Q: The target is a DUF6894 domain-containing protein from Afipia: MRFHFNLADGKSVADKGNQDLDDAVQASEVAEEMAGRLLRERPSLAQKGYAIVVNDEEGAEVYRAKLSGRA

The starting antibody Fv, numbered sequentially along each chain, is: VH: EVQLVESGGSVVQPGRALRLSCAASGITISSGRSYWVRQAPGKGLEWLGVIYGSDGTKYYADSVKGRFTISRDNSKNTLYLQMNSLRIEDTAVYYCAKNNYGSSSRSERDDVWGQGTTVTVSS VL: QSVLTQPRSVSGSPGQSVTISCTGTSSDPRLLRFVSWYQQHPGKAPKFMIYDVSKRASGVPDRFSGSKSGNTASLIISGLQAEDEADYYCSSEIPSKGMVFGGGTQLTVL

The predicted pose of the binder on its target:
């Protein structure tokens, strides 16, 4: 299945590419890794409404990884 | 017909090793999520681990991490559970299960479970 | 021990509705994103019933439904029938952590 990844903050969207993955659970894991990497690179994005948004090929949102999702 | 068949369950002594097999037919083991679950006598279901993706990513439950290893042989369409350092509390029925997405469009998902194989660890 | 808590047992009469709850022990929003429900009759393998919180597996009657509100997922069985007497498990697939089952709920049909 193909999934689309975007960085969003509620007003703007930055394309983070597409991946062919087995299912939405795998896509959610990719999104969490992207969010974690971005936070490590730019800690100032924490808790400002940014998220990695995952959509399927039909445009439905299947997951959202917040850039405040610390363990 | 889609089917999973577990085998290799037996009675073993504590400290021994055992390998379980899960032979798939009508569905391909090389993709999607495949997992092992056990059920001790009179107890609930306990997830043990998963393998998924083309690179074979794996996660394990803490209760078996370091002792159990999931693998698959795509040429034999078979999933494996290698169990090392077996303990009395590993006594259970062991099931394999696999995600099964319909092939046509937005089809209903119908995950498949095997009938189980029994492992008894006793001294 | 499980991060998903279910009642030990529930009961209902034929034709009635019952609800089986599955409550997360933490407020982690990932805990209830990918919830599934399984039915298990004595001596049988679990049967896949509901996935993704509310979607029915192939061949599952529409009297079985799933929902989520707050930190609790629910399985609702309407038009209760004798053959619905079984154990029911919720599960969650947690990103990068694997999967967890609830403790199970015994449904008795009286």
């Amino acid at each position: 299945m193909r999934f689309h990844f975007n960085l969003a903050d509620g007003k703007s969207v930055a394309d983070k590419g597409n991946q062919d993955l087995d299912d939405a659970v795998q896509a959610s894991e990719v999104a969490e890794e992207m969010a974690g990497r971005l936070l490590r690179e730019r800690p100032s994005l924490a808790q400002k409404g940014y998220a990695i948004v995952v959509n399927d090929e039909e445009g439905a949102e299947v997951y959202r990884a917040k850039l405040s999702g610390r363990a | 017909e889609v089917q999973l068949v577990e085998s290799g369950g037996s009675v073993v002594q504590p400290g021994r090793a055992l390998r379980l097999s899960c032979a798939a037919s009508g569905i391909t083991i090389s993709s999607g999520r495949s997992y092992w679950v056990r059920q001790a006598p009179g107890k609930g279901l306990e997830w043990l681990g998963v393998i998924y993706g083309s690179d074979g990513t794996k996660y394990y439950a803490d209760s078996v991490k370091g002792r159990f290893t999931i693998s698959r042989d795509n040429s034999k369409n078979t999933l494996y559970l290698q169990m090392n350092s077996l303990r009395i509390e590993d006594t259970a029925v062991y099931y394999c299960a696999k995600n099964n997405y319909g092939s046509s469009s937005r089809s209903e998902r119908d995950d498949v479970w095997g009938q189980g194989t029994t492992v008894t660890v006793s001294s | 021990q499980s991060v998903l808590t279910q009642p030990r047992s529930v009961s209902g009469s034929p034709g009635q509705s019952v609800t089986i709850s599955c409550t997360g022990t933490s407020s982690d929003p990932r805990l209830l994103r990918f919830v599934s429900w399984y039915q298990q009759h004595p001596g049988k393998a679990p049967k896949f019933m509901i996935y993704d919180v509310s979607k029915r597996a192939s061949g599952v009657p529409d009297r079985f439904s799933g929902s989520k509100s707050g930190n609790t997922a629910s399985l609702i069985i309407s038009g209760l029938q004798a053959e619905d007497e079984a154990d029911y498990y919720c599960s969650s697939e947690i990103p990068s952590k694997g999967m967890v089952f609830g403790g199970g709920t015994q449904l008795t049909v009286l």

A: All structures and binding effects here are computed, so however plausible, they remain unmeasured predictions.

Q: What does VH Gly32Asn + VL Phe34Leu do?

A: Predicted affinity falls. In CDR-L1, Phe34 lies against the target's helical Ala24, Val25 and Ser28 and strand residue Tyr63, whereas leucine only grazes Val25. In CDR-H1, Asn32 loses glycine's backbone hydrogen bond to target Asp22, though VH Arg33 gains one. The lost ring may matter more, but the swaps aren't separated.

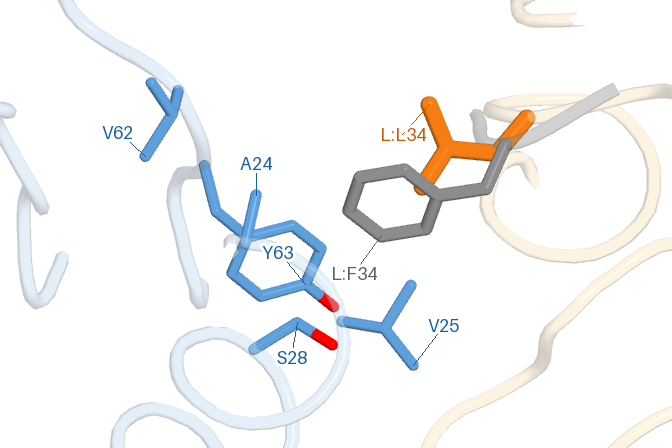
VL Phe34Leu near target Ala24, Val25, Ser28 and Tyr63, with the old side chain gray, the new orange and the target blue. Dashes in these pictures mark polar contacts in a single prediction; the text goes by what most predictions agree on, which may be fewer bonds.

Q: And VH Tyr52Gln + VH Arg106Lys?

A: This lowers predicted affinity. Tyr52 in CDR-H2 normally rests on target Gln26 and hydrogen-bonds to Glu29, while Arg106 in CDR-H3 forms a salt bridge with target Glu58. Glutamine lacks the ring and lysine has less reach, but the variant's placement is too uncertain to show which matters.

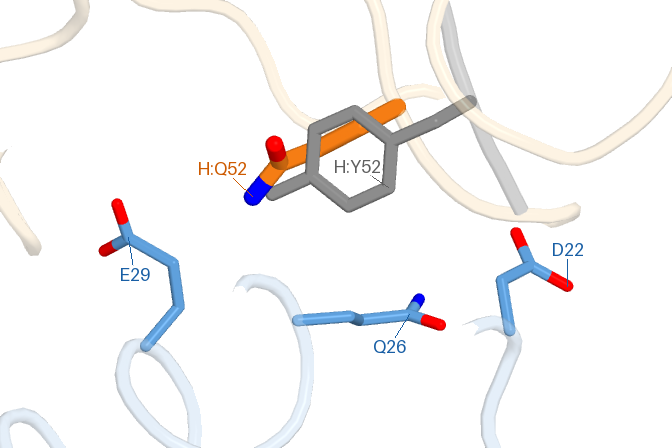
VH Tyr52Gln beside target Asp22, Gln26 and Glu29.

Q: What about VL Glu93Met, in CDR-L3?

A: Predicted affinity holds steady, so the starting design remains the current lead. Methionine touches target Val25 as glutamate does, suggesting the charge is dispensable.

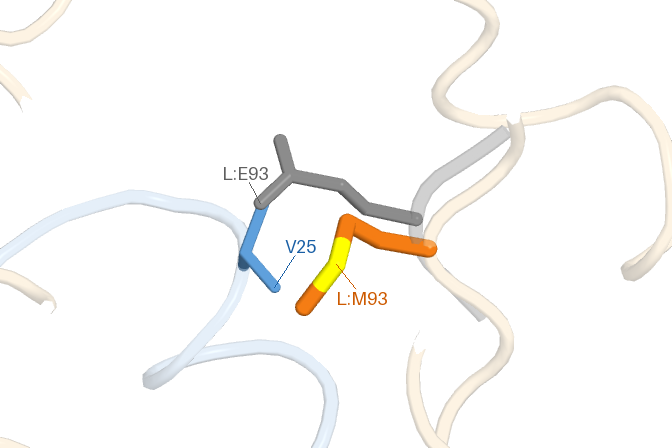
VL Glu93Met beside target Val25.

Q: How does VL Phe34Val fare?

A: Predicted affinity falls sharply, and no reliable binding arrangement emerges. Valine is hydrophobic but probably too short to span the target surface from Val25 to Tyr63.

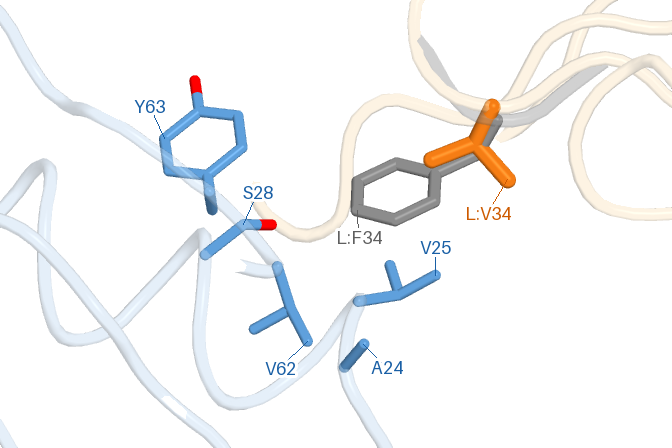
VL Phe34Val, overlaid on the earlier pose, near target Val25 and Tyr63.

Q: And VL Phe34Ile?

A: Again predicted affinity falls steeply, with the complex unresolved. A somewhat larger branched chain apparently still cannot replace the flat aromatic face.

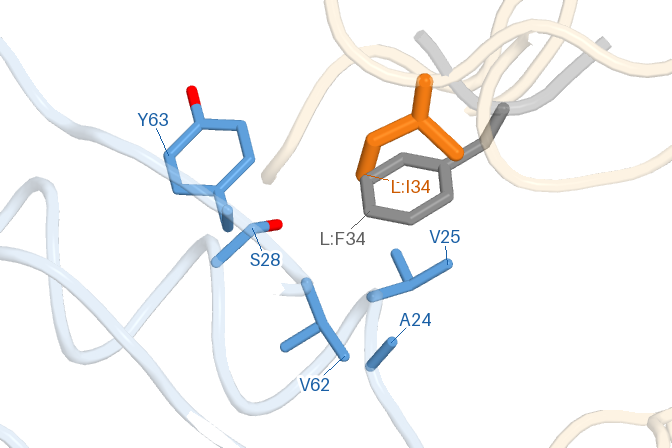
VL Phe34Ile near target Ala24, Val25, Ser28 and Tyr63.

Q: What happens with VH Arg33Glu + VH Tyr52Glu?

A: There is a large fall in predicted affinity. Arg33 ordinarily pairs with Asp23 in a target loop and touches Val25. The variant has no dependable pose, but acids placed where they would face target Asp23 and Glu29 are likely repelled.

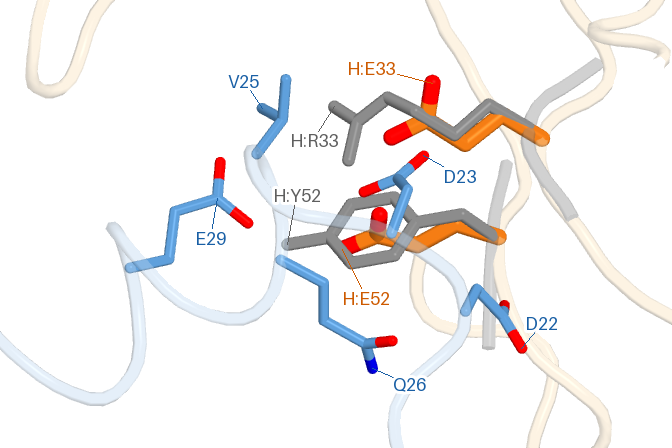
VH Arg33Glu + VH Tyr52Glu, overlaid on the earlier pose, near target Asp23, Gln26 and Glu29.

Q: And VH Tyr52Glu + VL Phe34Tyr?

A: Predicted affinity falls a long way, and the docking is uncertain. Tyrosine keeps the ring at VL 34, adding a hydroxyl, but the possible repulsion between VH Glu52 and target Glu29 prevents judging it separately.

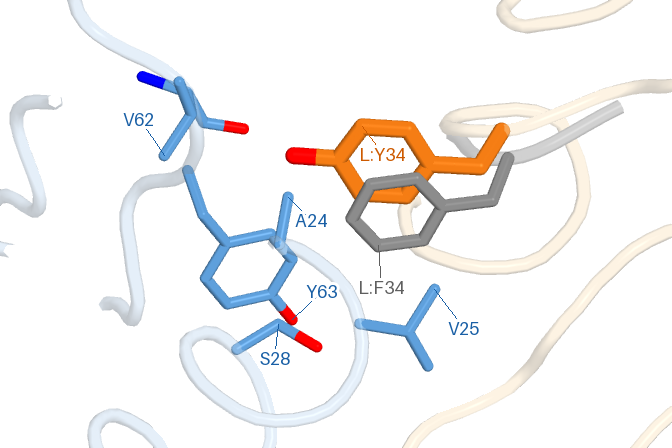
VL Phe34Tyr, overlaid on the earlier pose, near target Val25, Ser28 and Tyr63.

Q: What does VH Gly32Ala do?

A: Predicted affinity rises, making this the current lead. Alanine only brushes target Asp22, and the backbone hydrogen bond passes to VH Arg33. VH Asp55 gains a hydrogen bond to target Gln26, and VL Pro95 reaches target Glu32. The methyl group may help by restricting a flexible loop.

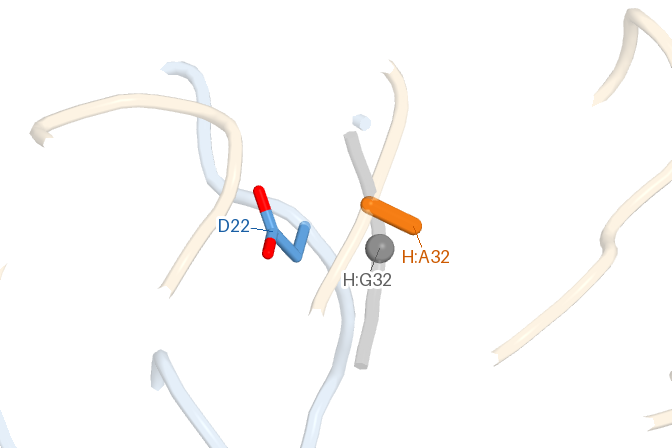
VH Gly32Ala beside target Asp22.

Q: How about VH Arg106Val + VL Pro95Leu?

A: Predicted affinity falls heavily, without a trustworthy pose. Valine cannot form the salt bridge to target Glu58. Leucine replaces a rigid CDR-L3 proline that nestles against target Ser28, Glu29, Glu32 and Tyr63. Either loss could be responsible.

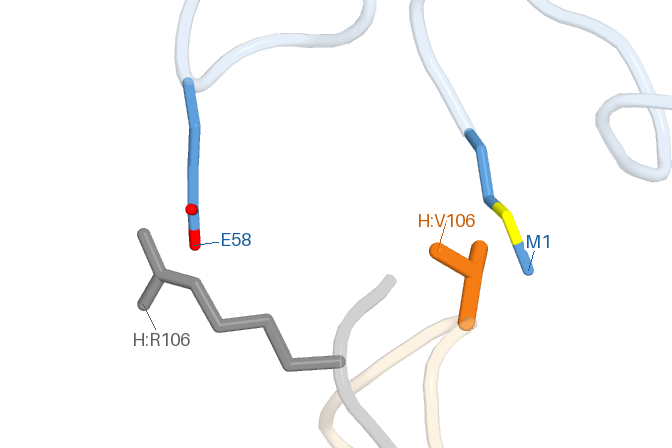
VH Arg106Val, overlaid on the earlier pose, near target Met1 and Glu58.

Q: And VH Arg33Lys?

A: Predicted affinity falls. Lysine keeps the salt bridge to target Asp23 and the backbone bond to Asp22 but loses Val25. VH Tyr101 also slips off target Asp23, and VL Pro95 off Glu32. Charge alone seems insufficient in this setting.

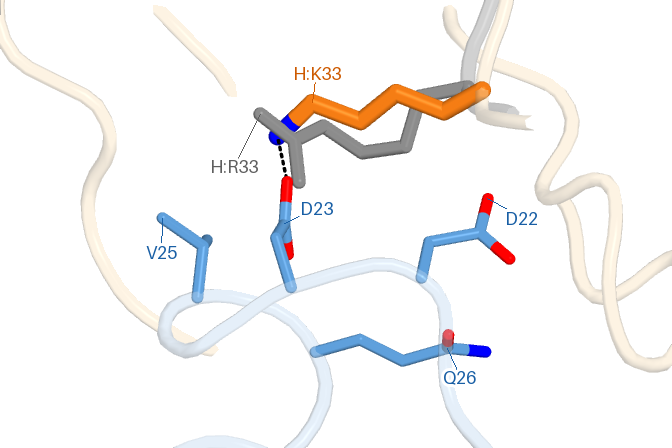
VH Arg33Lys near target Asp22, Asp23 and Val25.

Q: What about VH Tyr59Trp + VL Glu93Arg?

A: The result is a steep fall in predicted affinity. Trp59 in CDR-H2 hydrogen-bonds to target Glu29, which tyrosine merely touches, and Arg93 adds a salt bridge there. However, VH Arg33, Tyr101 and Arg106 lose packing against target Val25, Met1 and Glu58, respectively. The added bulk may displace the wider interface.

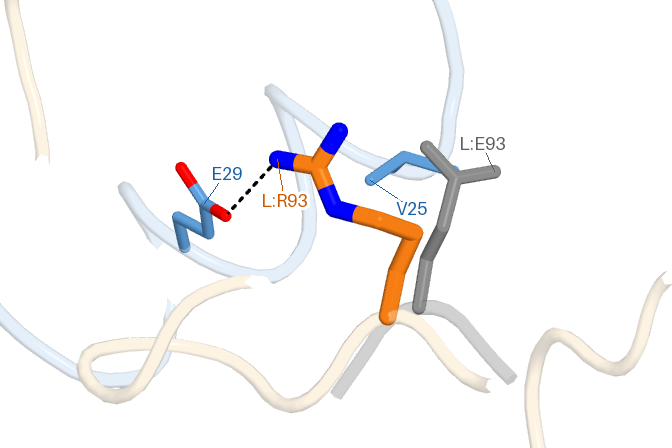
VL Glu93Arg beside target Val25 and Glu29.

Q: And VL Pro95Lys?

A: Predicted affinity falls markedly. Despite nearby target acids, lysine only skims Glu29, giving up proline's fit against the helix and Tyr63. The VH Arg106 salt bridge disappears too. Compact shape and loop rigidity probably matter more here than charge.

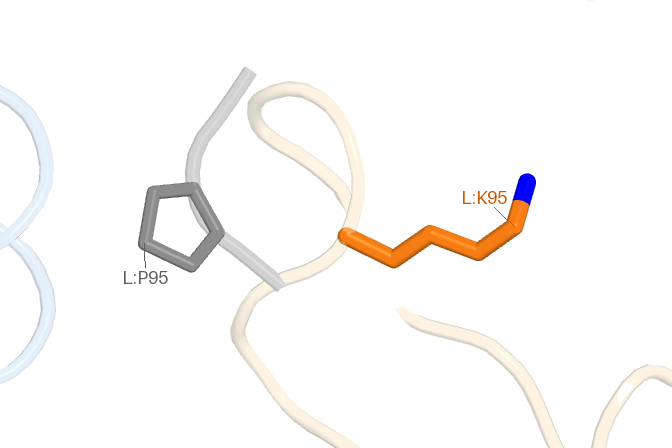
VL Pro95Lys, with the old binder overlaid on the new pose and no target residue near enough to draw.

Q: How does VH Tyr52Leu + VH Arg106Met do?

A: Predicted affinity falls far below the current lead's, and the pose is unclear. Both replacements are nonpolar, removing the ring against target Asp22 and Gln26 and the charge facing Glu58. Their separate costs are unknown.

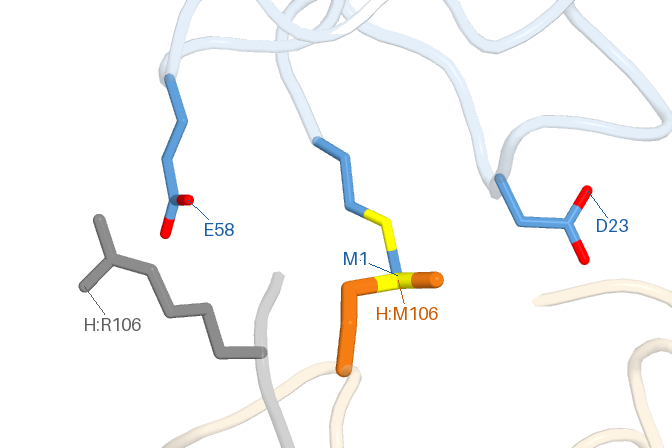
VH Arg106Met, overlaid on the earlier pose, near target Met1, Asp23 and Glu58.

Q: And VH Asp55Asn + VH Ser105Pro?

A: Predicted affinity is essentially unchanged, and neither swap is kept. Asparagine in CDR-H2 preserves the hydrogen bond to target Gln26, which needs no charge. Ser105 in CDR-H3 scarcely reaches target Met1, so proline's lack of contact likely costs little.

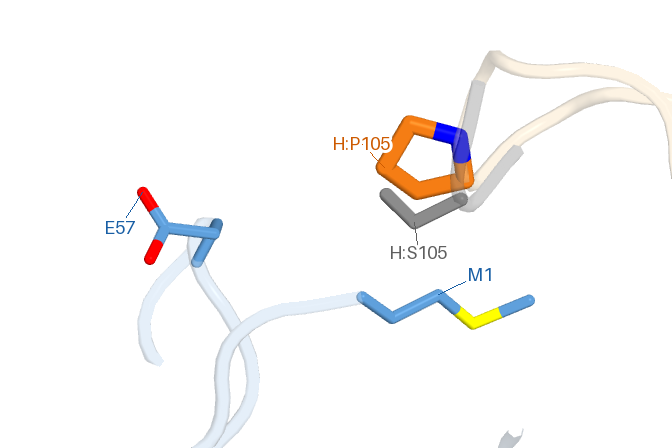
VH Ser105Pro near target Met1 and Glu57.

Q: What comes of VH Ser54Thr + VL Ser96Phe?

A: Predicted affinity rises, and both swaps enter the current lead. Phe96 in CDR-L3 keeps the backbone bond to target Glu29 and lays its ring along Glu29, Glu32 and Glu33. Thr54 in CDR-H2 loses serine's bond to target Gln26 but adds one to Asp22's backbone. Covering the glutamates' carbon chains plausibly helps, though neither swap can take sole credit.

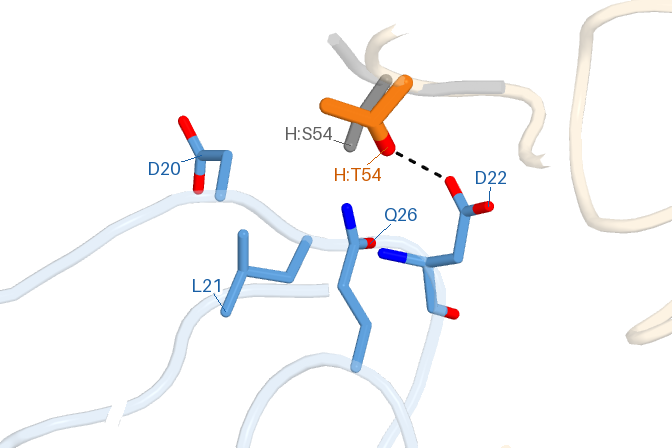
VH Ser54Thr near target Leu21, Asp22 and Gln26.

Q: And VH Arg33Lys + VL Glu93Gly?

A: Predicted affinity rises, so this becomes the current lead. Lys33 leaves target Val25 but keeps the Asp23 salt bridge and gains a backbone bond to Asp22, whose backbone VH Tyr101 now also engages. Gly93 hardly touches target Val25. Since lysine alone lowered predicted affinity earlier, its effect may depend on the room glycine leaves or on the intervening swaps.

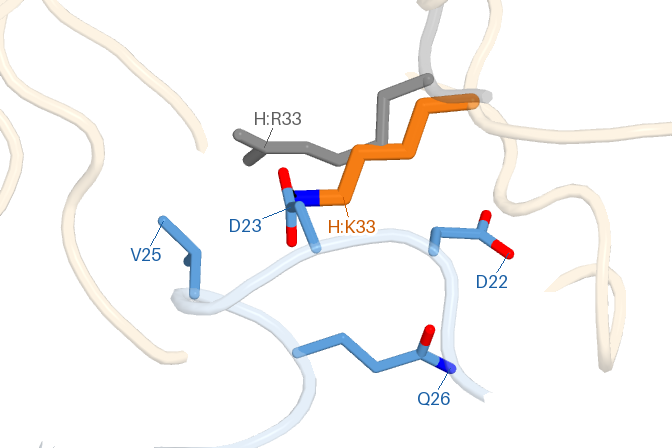
VH Arg33Lys near target Asp22, Asp23, Val25 and Gln26.

Q: What about VH Lys33Arg + VH Asn99Gly?

A: Predicted affinity falls. Arginine regains target Val25 but packs less on Asp22 and Asp23, while VH Tyr101 loses target Met1 and its bond to Asp22. Asn99 has little direct contact, yet glycine could loosen CDR-H3, so the cause stays ambiguous.

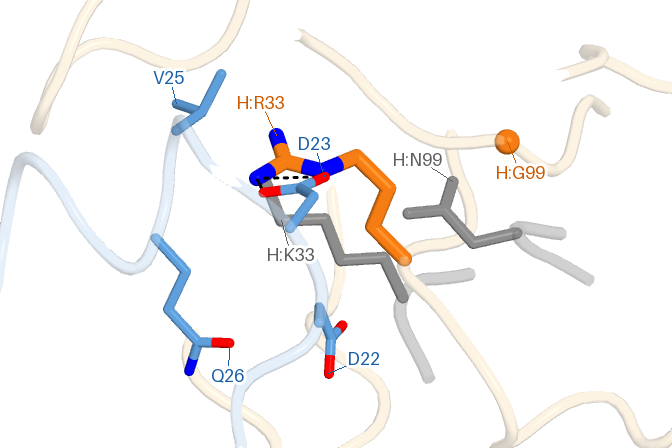
VH Lys33Arg + VH Asn99Gly near target Asp22, Asp23 and Val25.

Q: And VH Tyr101Phe?

A: Predicted affinity stays about level, and tyrosine is retained. Phenylalanine in CDR-H3 still packs on target Met1 but loses the hydrogen bond to Asp22's backbone, suggesting the hydroxyl contributes little overall.

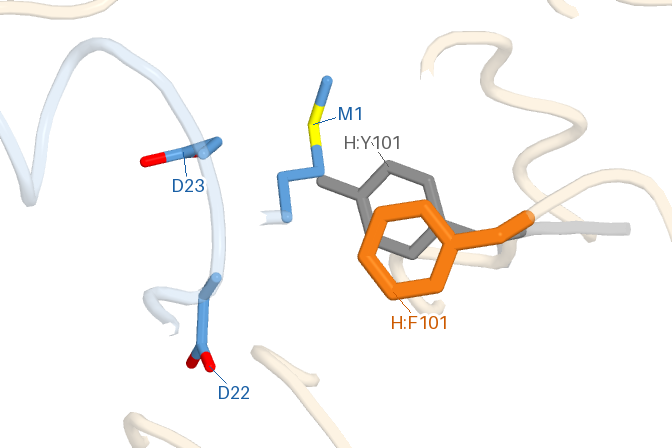
VH Tyr101Phe near target Met1, Asp22 and Asp23.

Q: Which design comes out best?

A: The one carrying VH Gly32Ala + VH Arg33Lys + VH Ser54Thr + VL Glu93Gly + VL Ser96Phe, with a confidently modelled interface and predicted affinity far above the start: VH: EVQLVESGGSVVQPGRALRLSCAASGITISSAKSYWVRQAPGKGLEWLGVIYGTDGTKYYADSVKGRFTISRDNSKNTLYLQMNSLRIEDTAVYYCAKNNYGSSSRSERDDVWGQGTTVTVSS VL: QSVLTQPRSVSGSPGQSVTISCTGTSSDPRLLRFVSWYQQHPGKAPKFMIYDVSKRASGVPDRFSGSKSGNTASLIISGLQAEDEADYYCSSGIPFKGMVFGGGTQLTVL

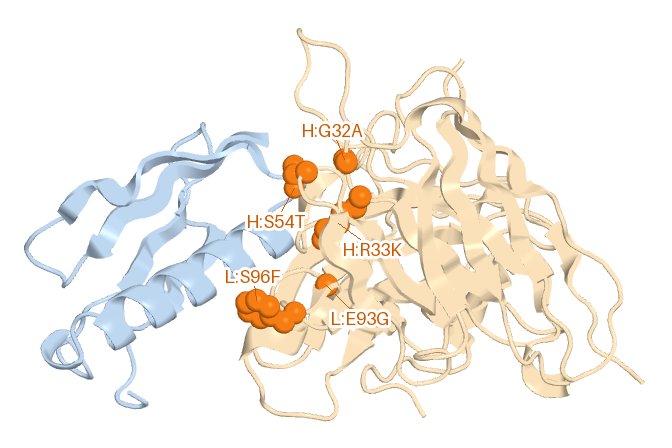
The final complex, with the target pale blue, the binder pale orange and changed side chains as orange spheres.

Q: What does this target want from a binder?

A: At the target's Asp22–Asp23 loop, the predictions favor a positive residue at VH 33, with lysine or arginine depending on context. Around it they favor alanine at VH 32, backbone hydrogen bonds from VH Gly53 and Thr54, and a ring at VH 101 against target Met1.

Along the target helix, they favor phenylalanine at VL 34 reaching Tyr63, compact proline at VL 95 and, on evidence from paired swaps, tyrosine at VH 52 and phenylalanine at VL 96. VL 93 needs no charge and can be tiny. VH Arg106 seems worth keeping, although it is never changed alone and its salt bridge is absent from the final model.

They disfavor aliphatic replacements at VL 34, acids facing target Asp23 and Glu29, and bulky or positive side chains that disrupt the surrounding fit, even when they add a salt bridge.